Minibinder variants against Boseongicola D-galactarate dehydratase

The target was D-galactarate dehydratase from Boseongicola.

Target sequence: MRCGFGLVFAVALAACTLPTEAEVEAPEAVEIAALDAPSPPPEARRADEFDTTTEEQRKAALDPAENGVLIGRAVLTLGDPGRAGFWVESELVSQASEGRIELEDGGKSIEVALLPTSGSGRISLAALRLLEVPLTAIVEVDVFENQ

Starting binder sequence: QLHLSFEEFLRIIRSLFDNLYSLLSLFGPSLDYEELLEDLEERFEKLRRLGGPSDSKKEEIVEDFRSTFRSFLKNDGPVESFEKMKDDFFKKYQ

All structures and mutation effects described here were computed, and none was measured in an experiment.

1. F27Q had a negative predicted effect relative to the starting design, which remained the parent. Binder Phe27, in helix 1, had rested against target Arg45, Arg46 and Ala47, whereas the glutamine variant could not be placed reliably on the target. An aromatic ring can cover an alanine and the aliphatic stems of arginines, and a flexible, polar amide was probably a poor substitute.

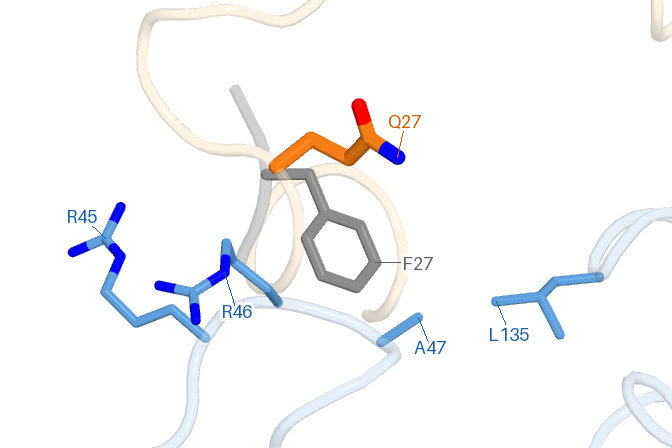
F27Q, with the old side chain in gray, the new one in orange, and target Arg45, Arg46, Ala47 and Leu135 in blue. In every panel, a dashed line is a polar contact in that particular model; the discussion ignores those that don't recur across predictions.

2. With L23Q, predicted affinity decreased sharply. In the parent, Leu23 on binder helix 1 packed against target Leu135, but the variant gave no dependable model of the complex. Glutamine likely spoiled this hydrophobic pairing, since an amide is costly to bury without a hydrogen-bond partner.

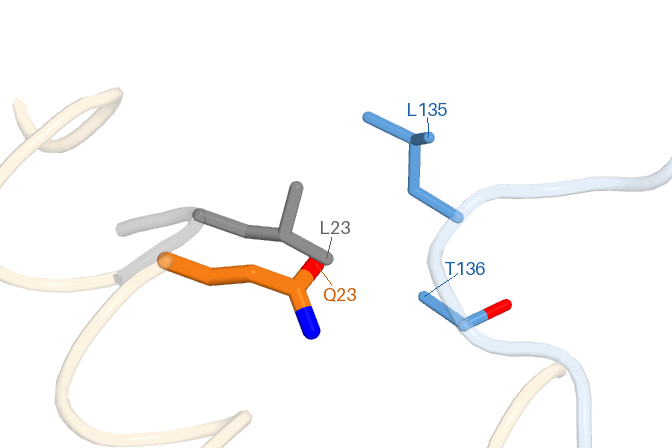
L23Q beside target Leu135 and Thr136.

3. The predicted effect of D39F was strongly negative. Binder Asp39, in helix 2, had formed a hydrogen bond with target Thr136, and with phenylalanine the binding mode became uncertain. The ring could not make that bond and may also have been too bulky beside the target loop. The two explanations could not be separated here.

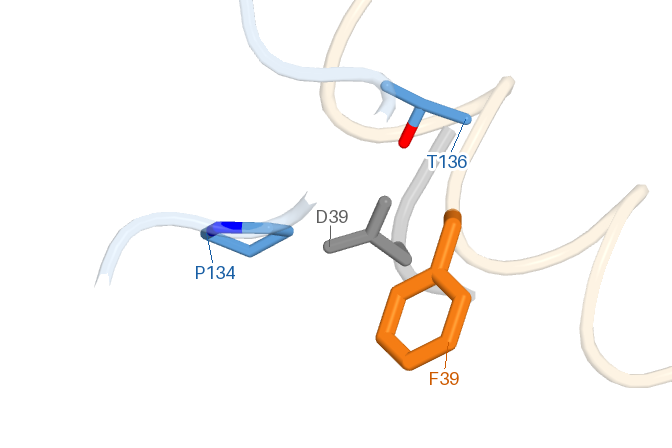
D39F near target Pro134 and Thr136.

4. K46I greatly decreased predicted affinity. Lys46 on binder helix 2 had lain against target Ile138 and Glu140 and formed a salt bridge with the glutamate. No trustworthy arrangement emerged for the variant. Isoleucine offered nonpolar surface but lacked lysine's reach and positive charge, suggesting that a long basic side chain suited this acidic spot.

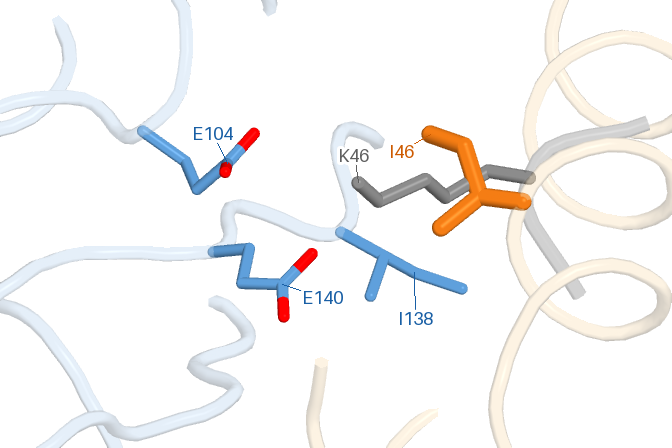
K46I with target Glu104, Ile138 and Glu140.

5. For L26N/R43K, the predicted effect was negative. In the parent, binder Leu26 in helix 1 contacted target Phe50, while binder Arg43 in helix 2 lay along target Thr136, Ala137 and Ile138. The variant's position on the target was unresolved. A polar asparagine was plausibly a poor partner for the phenyl ring, but this variant alone could not assign the loss to either mutation.

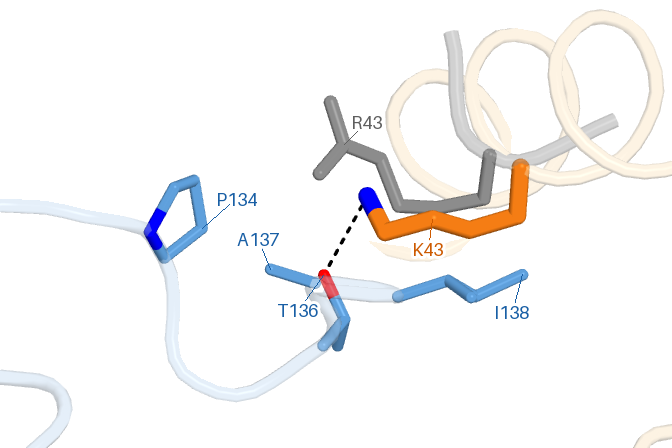
The R43K mutation of L26N/R43K, with target Pro134, Thr136, Ala137 and Ile138.

6. R43K on its own decreased predicted affinity. Arginine's contacts with target Thr136 through Ile138 gave way to a complex too uncertain to interpret. Keeping the positive charge was evidently not enough, and lysine's compact ammonium group may have been poorly accommodated beside these uncharged residues. Because this mutation was unfavorable alone, the contribution of L26N to the previous variant stayed unknown.

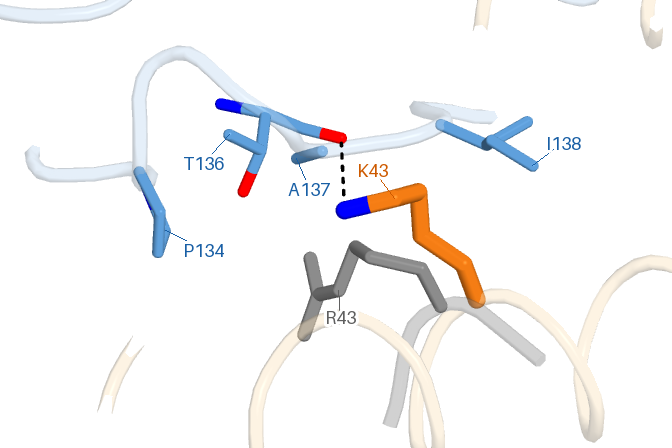
R43K alone, next to target Pro134, Thr136, Ala137 and Ile138.

7. L16I produced a negative predicted effect. Binder Leu16, in helix 1, had only grazed target Thr136 and Ile138, yet the isoleucine variant had no reliable docked structure. Such light contacts did not explain the result. Branching closer to the backbone may have disturbed the helix or its packing within the binder.

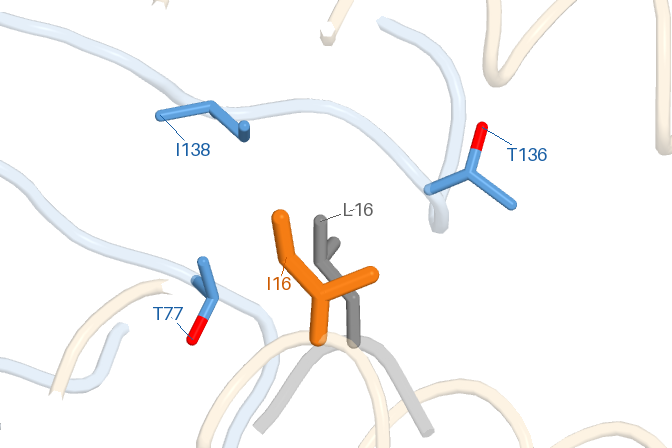
L16I among target Thr77, Thr136 and Ile138.

8. R11M left predicted affinity essentially unchanged and was not kept. Arg11 on binder helix 1 had made marginal contact with target Glu91, Ser118 and Ser120, and methionine settled against target Gly119 and Ser120. Trading a charge for some nonpolar packing made little difference, as might be expected at the rim of an interface.

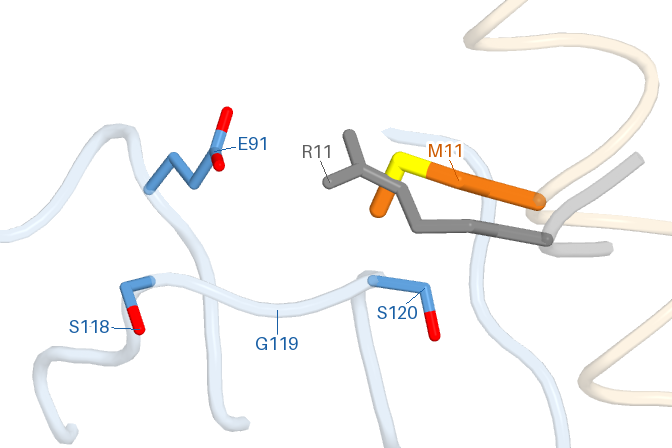
R11M facing target Glu91, Ser118, Gly119 and Ser120.

9. After I12M, predicted affinity decreased. Binder Ile12, in helix 1, had packed against target Val75, while the methionine variant could not be positioned with confidence. Both side chains are hydrophobic, so shape probably mattered: a compact, branched residue may have fitted the target strand better than a longer, more flexible one.

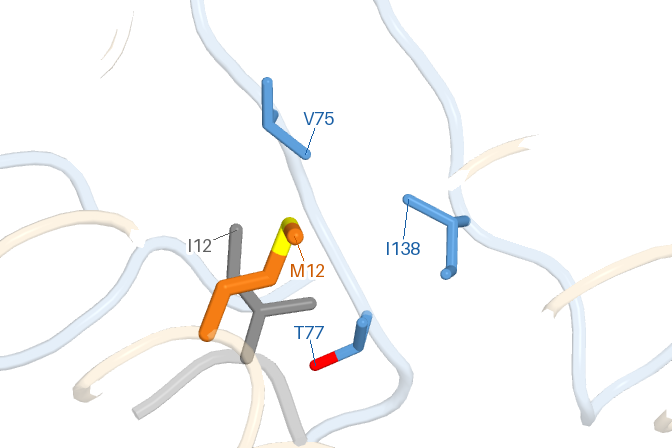
I12M with target Val75, Thr77 and Ile138.

10. I12Q/F27W had a strongly negative predicted effect. The mutations altered both the contact of binder Ile12 with target Val75 and that of binder Phe27 with target Arg45 through Ala47, and no convincing complex was obtained. Glutamine would have put a polar group against valine, and tryptophan may have been too large for its site. Neither mutation was tested alone.

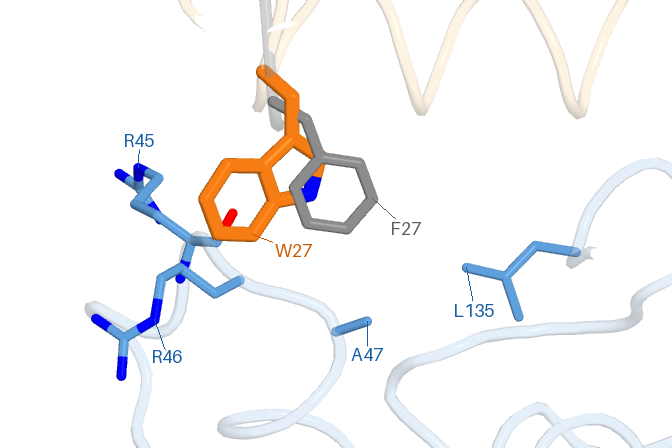
F27W in the I12Q/F27W variant, superposed on the parent's pose, with target Arg45, Arg46, Ala47 and Leu135.

11. L20V/K46R decreased predicted affinity. Binder Leu20 in helix 1 had only brushed target Thr136, whereas binder Lys46 had contacted target Ile138 and paired with target Glu140. The variant's contacts could not be established. Arginine kept the charge but changed its geometry, and valine is smaller and less favorable in helices than leucine, so either could have been responsible.

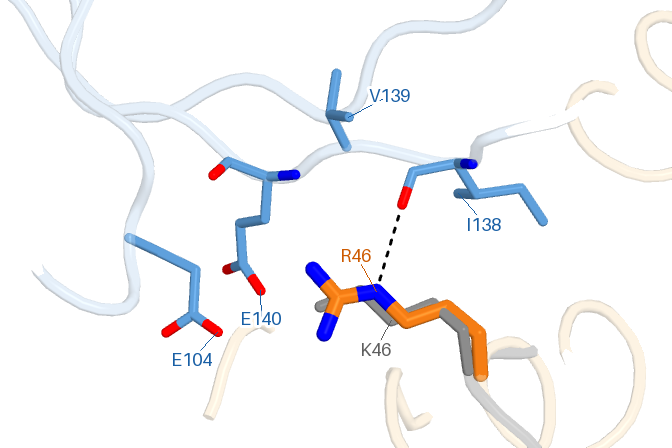
The K46R mutation of L20V/K46R, near target Glu104, Ile138, Val139 and Glu140.

12. L2I had a positive predicted effect, and this variant became the parent. In the binder's N-terminal loop, Leu2 had contacted target Val75, while Ile2 reached both Val75 and Arg73. The different branching apparently covered more of this target strand. The hydrogen bond between binder Asp39 and target Thr136 disappeared, suggesting that D39F had suffered from more than the loss of that bond.

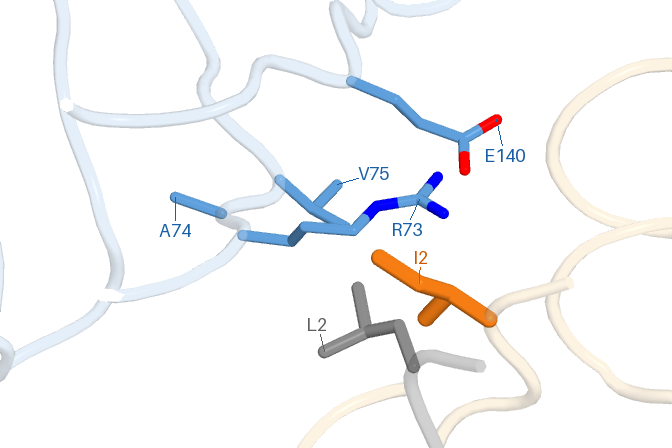
L2I alongside target Arg73, Ala74, Val75 and Glu140.

13. The predicted effect of R11N/I12V was neutral, so the L2I parent was retained. In that parent, binder Arg11 formed a salt bridge with target Glu91, whereas Asn11 merely skimmed target Ser120. Binder Val12 preserved the packing against target Val75, consistent with a preference for branched hydrophobic residues there. Elsewhere, binder Ile2 gained contacts with target Ala74 and Glu140, binder Asn19 lost its hydrogen bonds to target Arg122 and the Leu78 backbone, and binder Leu23 lost its packing against target Leu135. These gains and losses may have offset one another.

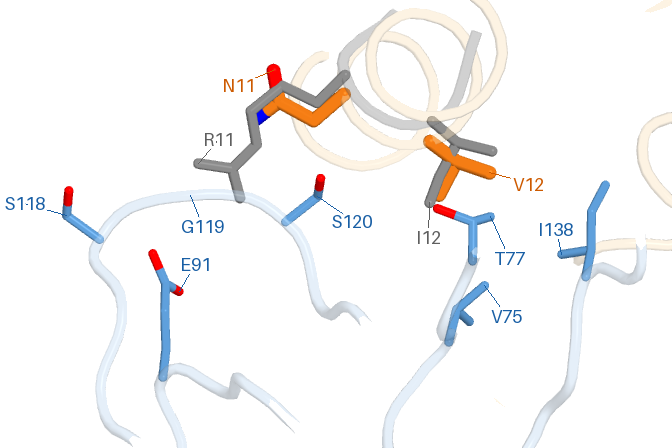
R11N/I12V with surrounding target residues, including Val75, Glu91, Ser120 and Ile138.

14. With R43G, predicted affinity increased greatly, making L2I/R43G the parent. Binder Arg43 had pressed against target Thr136 and Ala137, while glycine made only slight contact with target Ile138. New packing appeared between binder Leu23 and target Leu78, and between binder Asp39 and target Pro134. Glycine usually destabilizes helices, so the gain likely came from removing a long, charged side chain that hindered a close fit against the target loop. Lysine would have offered no such relief.

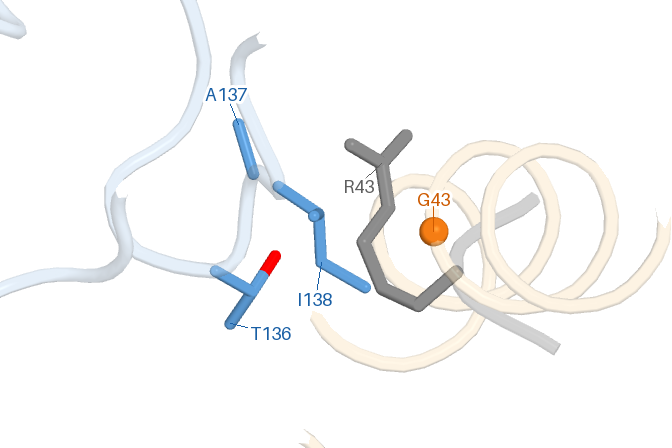
R43G opposite target Thr136, Ala137 and Ile138.

15. S15N/G43S increased predicted affinity, and both mutations were carried into the parent. On binder helix 1, Ser15 had hydrogen-bonded to target Thr77. Asn15 instead bonded to target Ser120 and Arg122 and packed against the arginine. Binder Ser43 added a hydrogen bond to the backbone of target Thr136 and sat against target Ile138, which glycine had scarcely reached. Binder Ile2 also gained contact with target Ala74, while binder Leu23 lost its contact with target Leu78. The longer amide seemed to suit the polar patch, and serine seemed small enough to fit beside the loop, but their separate contributions were not determined.

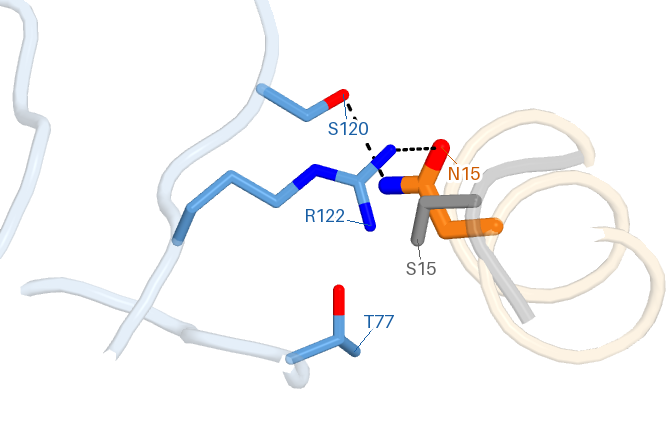
The S15N mutation of S15N/G43S, with target Thr77, Ser120 and Arg122.

16. I12T/L23V gave a negative predicted effect and was not adopted. Binder Ile12 had contacted target Val75 and Ile138, but Thr12 kept only the latter. Binder Leu23 had packed against target Leu135, whereas the shorter Val23 hardly reached that residue or target Thr136. Binder Asn19 lost its hydrogen bond to the target Leu78 backbone, although the backbone of binder Ile2 gained one to target Glu140. Reduced hydrophobic packing was a likely cause, with the share of each mutation unknown.

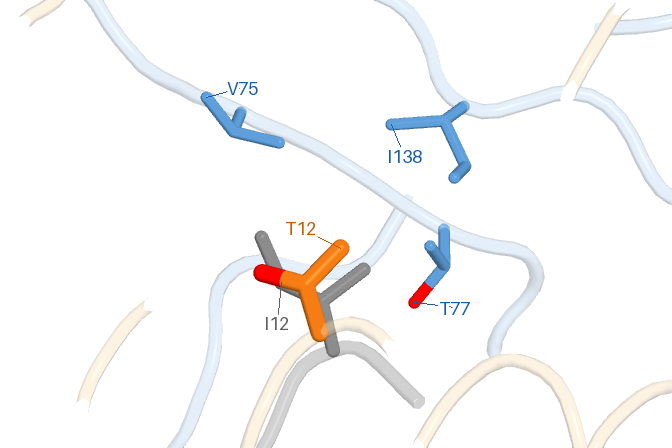
The I12T mutation of I12T/L23V, beside target Val75, Thr77 and Ile138.

The best design overall was variant 15, which carried L2I/S15N/R43S relative to the start. Its predicted affinity was much higher than that of the starting design, and its interface was modelled with confidence.

Final binder sequence: QIHLSFEEFLRIIRNLFDNLYSLLSLFGPSLDYEELLEDLEESFEKLRRLGGPSDSKKEEIVEDFRSTFRSFLKNDGPVESFEKMKDDFFKKYQ

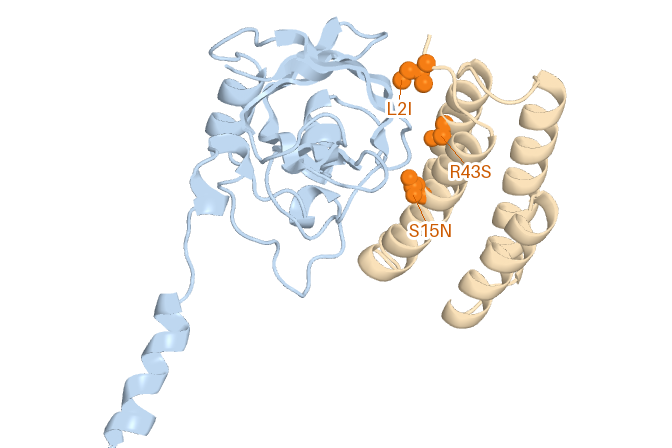
The whole final complex, with the target in pale blue, the binder in pale orange and the side chains that differ from the start as orange spheres.

Overall, the predictions favored a largely hydrophobic binder face. Binder Ile2, Ile12 and Leu50 covered target Val75, while binder Leu16, Leu23, Leu40 and Leu47 lined the target loop from Leu135 to Ile138. Binder Leu26 and Phe27 met target Phe50, with Phe27 also covering target Arg45 through Ala47. Among the residues tried, the preferred ones were isoleucine at binder position 2, isoleucine or possibly valine at 12, leucine at 16 and 23, and phenylalanine at 27.

The favored polar contacts were the salt bridge from binder Lys46 to target Glu140 and the hydrogen bonds from binder Asn15 and Asn19 around target Arg122, although Asn15 was introduced only in a pair and Asn19 was never varied. The largest predicted gain came from shrinking binder position 43, where glycine or serine was preferred over arginine or lysine. Binder position 11 appeared tolerant. The predictions argued against glutamine at binder positions 23 and 27, phenylalanine at 39 and isoleucine in place of the lysine at 46, and even the conservative mutations I12M and L16I were unfavorable.